Tuning a nanobody against a carrier domain from Phytohabitans rumicis

The site on this Phytohabitans rumicis carrier domain-containing protein posed a mixed chemical problem. Its helices displayed leucines, valines and an alanine next to serines, acidic side chains and an arginine. A binder had to cover the greasy surface without cutting those polar groups off from water or a hydrogen-bonding partner.

The target sequence was: MQMADDLRHAGWPAREDIIAILAEVGQRPPELVSERIDSLELARLVYEMEYRYDVHLDLTDERLVQMSTVGGAADVVRAARAAADG

The starting nanobody (VHH) was: QVQLQESGGGLVQAGGSLRLSCAASGSSISDAFLDWDRQAPGKQRELVATISSGGTPYYADSVKGRFTISRDNAKNTVYLQMNSLKPEDTAVYYCNALRRTRGGILVAYWGQGTQVTVSS

This is the structural model for those sequences.
Amino acid sequence: MQMADDLRHAGWPAREDIIAILAEVGQRPPELVSERIDSLELARLVYEMEYRYDVHLDLTDERLVQMSTVGGAADVVRAARAAADG
Amino acid sequence: QVQLQESGGGLVQAGGSLRLSCAASGSSISDAFLDWDRQAPGKQRELVATISSGGTPYYADSVKGRFTISRDNAKNTVYLQMNSLKPEDTAVYYCNALRRTRGGILVAYWGQGTQVTVSS
């Protein structure tokens, strides 16, 4: 079991973790996942992040704009994990 | 429940213009993020443009400077103005909406698409 690797990396989730989810959701190879996330992908990504990673995402309009890119989504989730680590 | 209906597609010569409309019914989309996607035969569906609930637009590199997304909340409609059309813009164009429910859950909606064909 690789649970410690998934949850204890200083930079987790990284871009690659977000790409893997989007590749699975979109049934496409990871190399074909675009940086920009459409509305259908974003709805599914939020669900998967909250479910898989036990985080709460405060989904203001600003946060949703930030989550509309792969890098931004990783940042939002990392920030949510840091807040929950209290 | 929201239903989305795209219109405005058709056949146009390269260099021409089209304006796509996506009318929403059932509920207001004033709080929604709205997208236009497209899919050409044999290709992956790709994001063309998005506009946030606050009106902030974003464009794929392939369409920047040629396409403009806008929203008219009073008419419950999103638009895609497509100028300087190229044959590679030929695709079915889809309208999507993302809304938050009162409970904070995101719900996504999509239309059935409108065909745009750009002849050389």

Numbering runs sequentially along each chain, with no antibody scheme, and all mutations were in the binder. The structures and binding changes were computed, and none was checked by experiment. Each variant was built on the current lead and compared with it.

Against the starting design, F33Y likely lost on binding, and by a lot. Binder F33, in CDR1, had rested on target L64 and V65. The variant had no reliable pose, but the added hydroxyl may have been hard to accommodate against these nonpolar side chains.

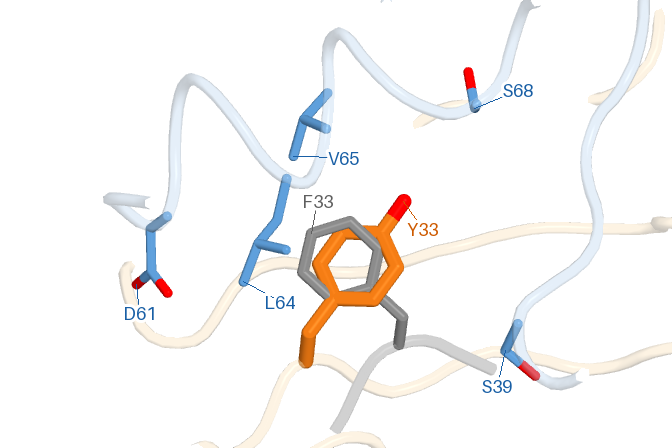
F33Y near target S39, D61, L64, V65 and S68, with the old side chain gray, the new one orange and target residues blue. In every panel, a dashed line is a polar contact in that particular model; the text goes by what most predictions agree on, which may be fewer bonds.

S53R probably lowered affinity, according to the model. The CDR2 serine had hydrogen-bonded to target D61. Arginine might seem a natural partner for an aspartate, but no dependable pose emerged, perhaps because it was too long for such a close approach.

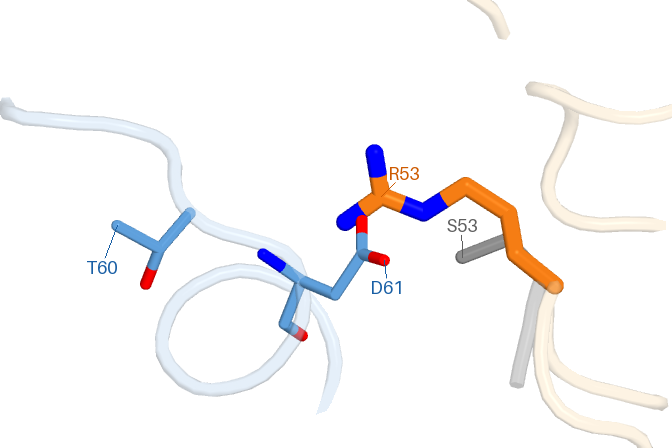
S53R near target T60 and D61, with the variant overlaid on the earlier design's pose.

Predicted binding with F33A and Y58F worsened sharply. The pair removed the ring covering target L64 and V65, along with the hydroxyl of the CDR2 tyrosine that lay against target R36. The model could not place this variant with confidence, and neither mutation could be blamed individually.

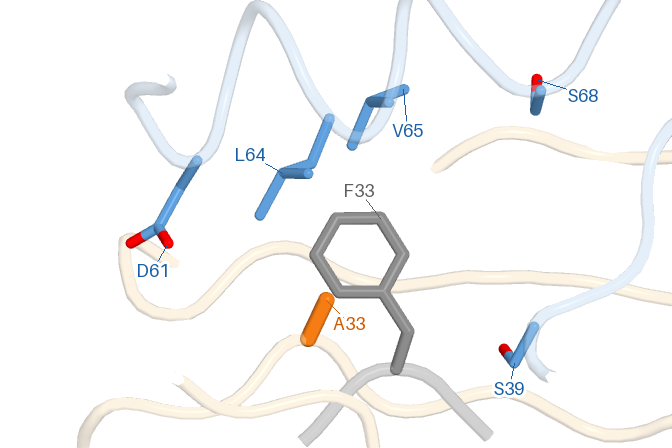
F33A with target S39, D61, L64, V65 and S68.

Adding R100L was expected to leave binding about the same. The CDR3 arginine had formed a salt bridge with target D61, packed on target L59 and hydrogen-bonded to its backbone. Leucine instead lay against target L59, T60 and L64, while binder L98 lost touch with target A43. Nonpolar packing apparently made up for the lost polar bonds, but the starting design stayed the current lead.

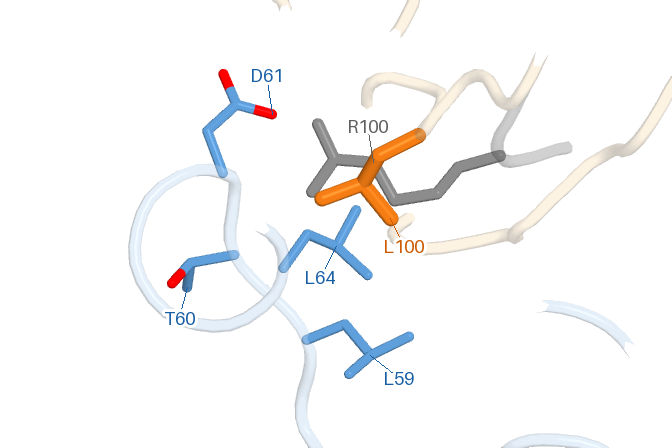
R100L among target L59, T60, D61 and L64.

L98D with R100Y seemed to hurt modelled binding badly. Binder L98, in CDR3, had sat against target S39, L42 and A43, and R100 had paired with target D61. No trustworthy pose resulted. Burying a carboxylate on a largely nonpolar patch was a plausible cost, though the tyrosine could also have contributed.

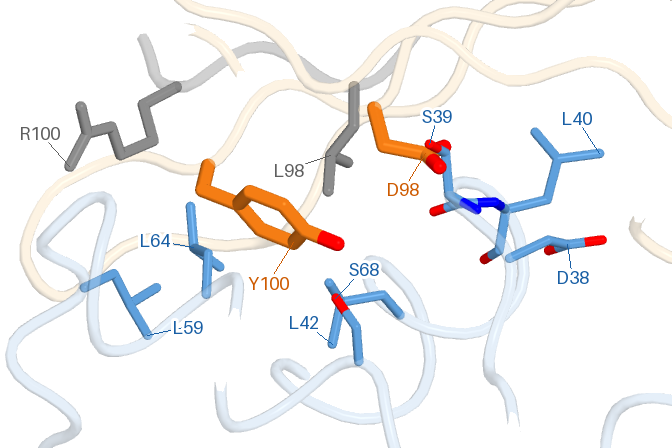
R100Y and L98D, overlaid on the earlier design's pose, with target D38, S39, L40, L42, L59, L64 and S68.

Against the current lead, S52Y with L98S likely lost heavily. Binder S52, in CDR2, had only grazed target V65, and L98 had covered target S39, L42 and A43. The binding mode became uncertain, so crowding by the tyrosine and added polarity at 98 both remained possible causes.

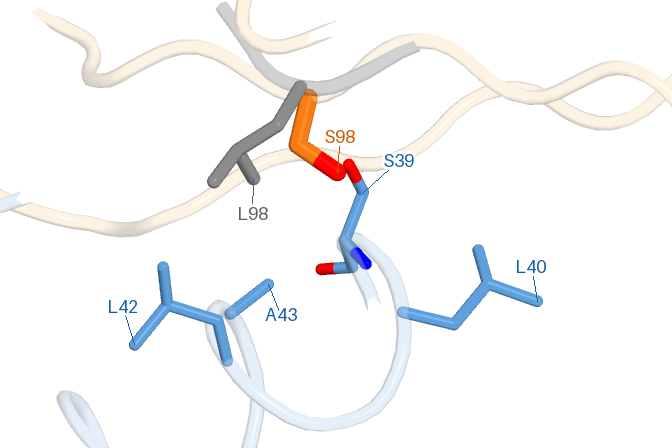
L98S near target S39, L40, L42 and A43, shown on the earlier design's pose.

Per the model, Y58W with L98A probably boosted affinity. Tryptophan kept the contact with target R36, offering a broader ring to the arginine, while alanine touched only target S39. Binder F33 left target L64, settled against target L42 and S68, and gained a backbone hydrogen bond to target S39. The smaller residue at 98 may have made room for that shift, although the two mutations were not tested separately. Both went into the new lead.

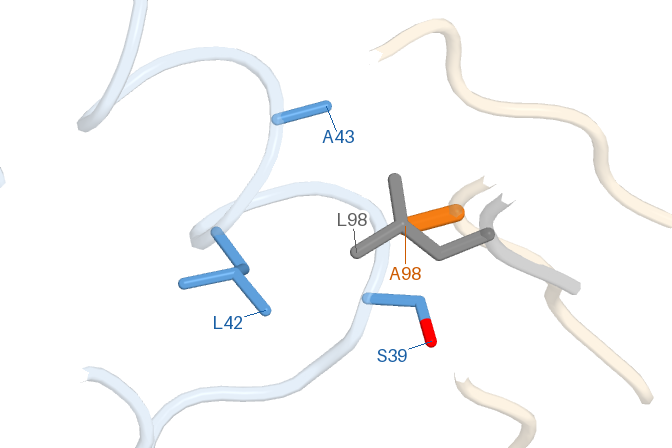
L98A beside target S39, L42 and A43.

Computed binding with L106F improved. In the current lead, this CDR3 leucine had touched target L42, A43, V46 and L64. Phenylalanine kept all of them and also reached target L59, suggesting that the larger ring filled this hydrophobic patch more completely. The mutation was carried forward.

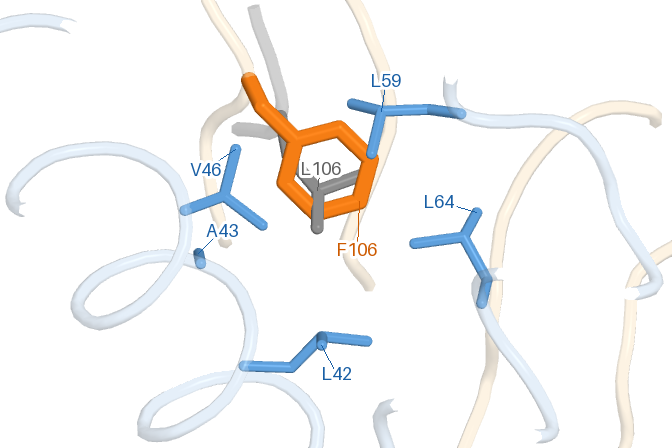
L106F against target L42, A43, V46, L59 and L64.

Adding D35S and R100I was predicted to make binding much weaker. Binder D35, in CDR1, had packed against target D38 and S39 and hydrogen-bonded to both the side chain and backbone of S39. R100 by then only brushed target L57 and L59. The variant gave no reliable pose. Since leucine at 100 had been tolerated earlier, I suspected the loss of the D35 hydrogen bonds, but this pair could not establish that.

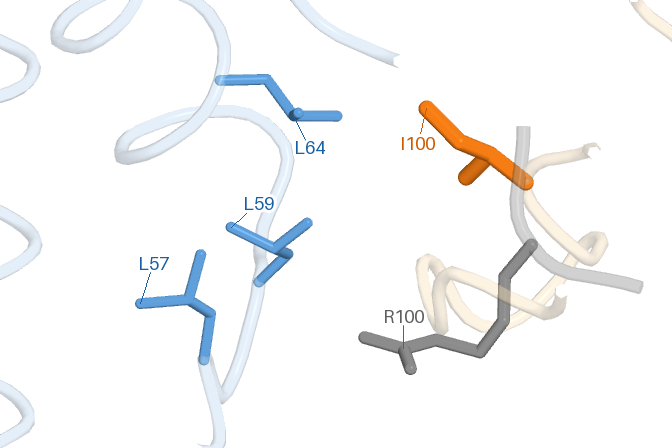
R100I near target L57, L59 and L64.

S52N with A108L seemed to hurt predicted binding severely. Binder S52 had been hydrogen-bonding to target D61 in the current lead, and A108, in CDR3, had sat against target L40. Both replacements were bulkier and either might have crowded the interface, though the pose was too uncertain to tell.

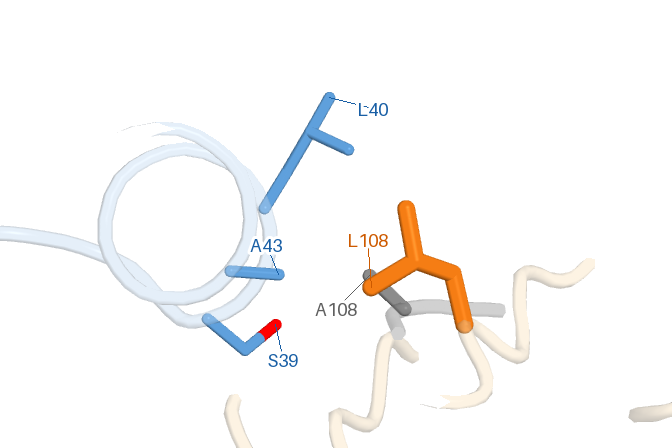
A108L with target S39, L40 and A43.

F33I with A108V likely fell far behind the current lead. Binder F33 had packed on target L42 and S68, with its backbone bonded to target S39, while A108 had touched target L40. Again the complex could not be modelled confidently. Both new residues were nonpolar but branched near the backbone, so shape was a more plausible problem than polarity.

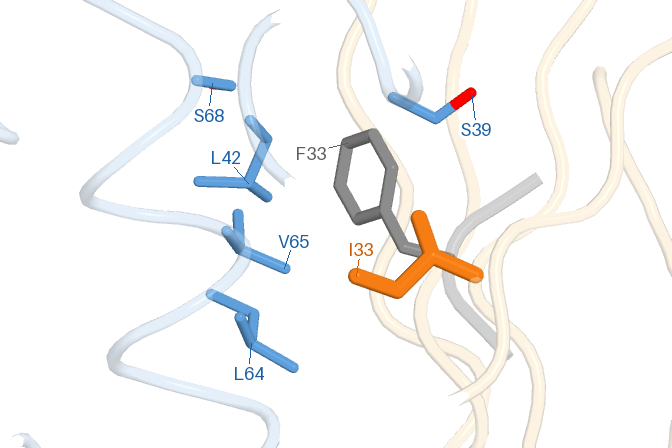
F33I among target S39, L42, L64, V65 and S68.

The model indicated that S53G with P57T probably raised affinity. Binder S53 had bonded to target D61 through both side chain and backbone, and glycine kept the backbone bond. Neither proline nor threonine at binder position 57 made steady contact, but neighboring T56 gained packing on target V65. A more flexible CDR2 may have seated better, with the credit belonging to the pair. This became the current lead.

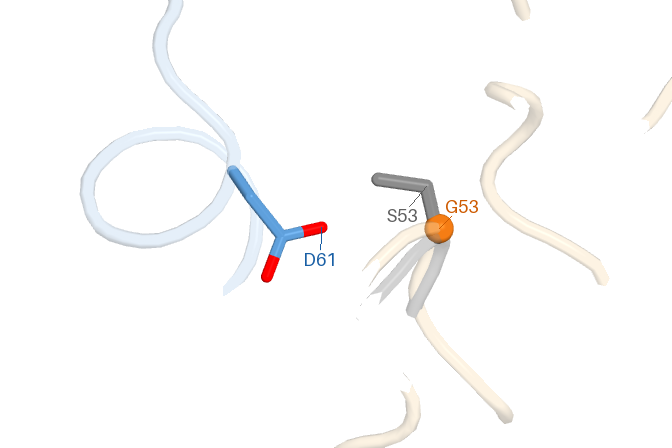
S53G next to target D61.

Modelled binding with G53L and F106V worsened greatly. Leucine pressed against target D61 where glycine had made a backbone hydrogen bond. Valine reached only target A43 and V46, giving up L42, L59 and L64. Binder R100 also lost the salt bridge to target E50 and the bond to the target L57 backbone that it had in the current lead. New packing of binder R100 on target L59 and binder I105 on target Y51 evidently did not compensate.

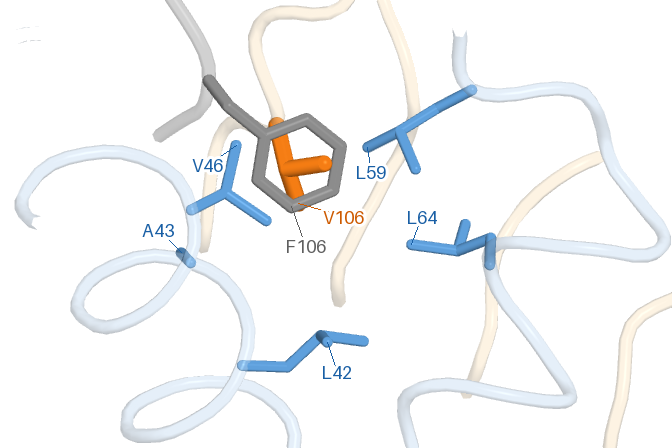
F106V with target L42, A43, V46, L59 and L64.

Adding A98V and F106M was expected to weaken binding. Valine added target A43 to the S39 contact, but methionine kept only target V46 and L64 from the ring's patch. Binder F33 gained packing on target S39 and V65 while losing its backbone bond to S39. Binder R100 picked up target L59, and binder A108 left target L40. Poorer coverage at 106, extra bulk at 98, or both could have been responsible.

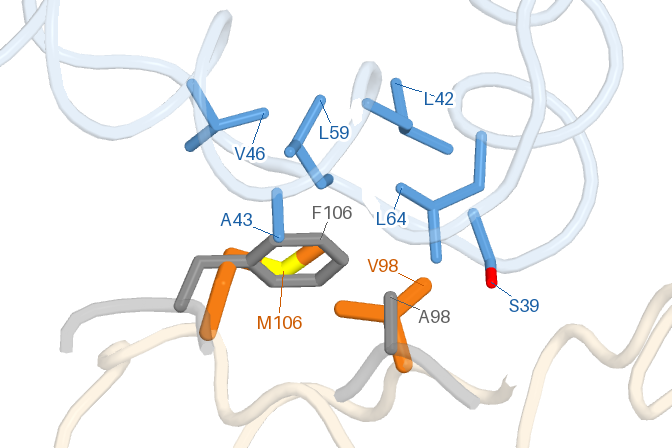
F106M and A98V near target S39, L42, A43, V46, L59 and L64.

S52K seemed to do serious harm to computed binding. The serine's hydrogen bond to target D61 disappeared, and the lysine lay on target V65 with its positive charge near target R36. Binder G53 and G54 lost their backbone bonds to D61 as well, and F33 moved from target S68 toward L64 and V65. Bulk and charge repulsion had probably dislodged the loop.

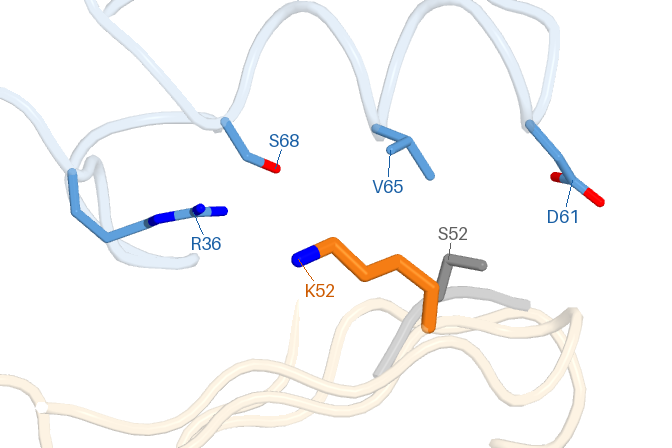
S52K among target R36, D61, V65 and S68.

Against the current lead, L34F likely tied on binding. Both leucine and phenylalanine at this CDR1 position made only glancing contact with target S39, which probably explained the indifference. It was not kept.

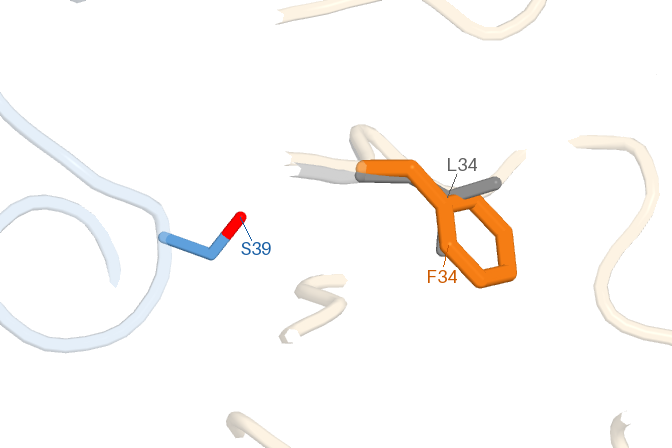
L34F near target S39.

The best design overall carried S53G, P57T, Y58W, L98A and L106F. It had a confidently modelled interface and was predicted to bind far better than the start.

Its sequence was: QVQLQESGGGLVQAGGSLRLSCAASGSSISDAFLDWDRQAPGKQRELVATISGGGTTWYADSVKGRFTISRDNAKNTVYLQMNSLKPEDTAVYYCNAARRTRGGIFVAYWGQGTQVTVSS

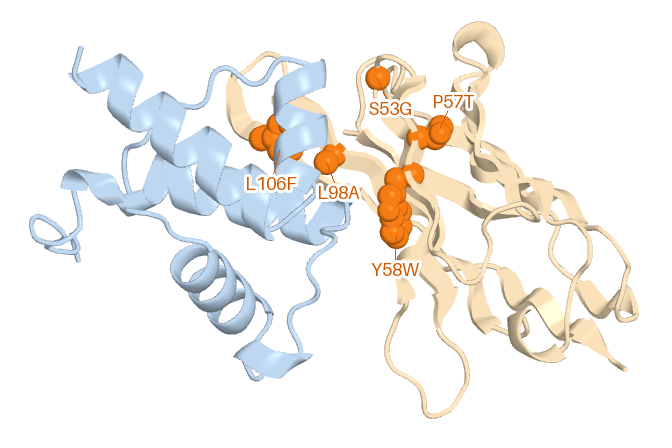
The final complex, with the target pale blue, the binder pale orange and side chains differing from the start as orange spheres.

The predictions favored aromatic coverage of the target's nonpolar surface. Binder F106 spanned target L42, A43, V46, L59 and L64, and binder F33 covered target L42 and S68. Every variant that replaced either ring fared worse, although only F33Y did so as a single mutation. Binder W58 against target R36 and a small A98 were favored as a pair. Alanine was also the safest choice at 108, where it joined binder N96 and W110 around target L40.

For the polar groups, the predictions favored close hydrogen bonds. Binder S52 and the backbones of G53 and G54 surrounded target D61, and binder D35 held target S39, even though D35 and the framework's D37 both sat near the like-charged target D38. Binder R100 ended up paired with target E50, but its earlier exchange for leucine suggested some freedom there. The main things to avoid were bulky or positive side chains at 52 and 53 and a hydroxyl on the ring at 33. On the weaker evidence of paired mutations, the predictions also argued against polar residues at 98, larger ones at 108 and giving up D35.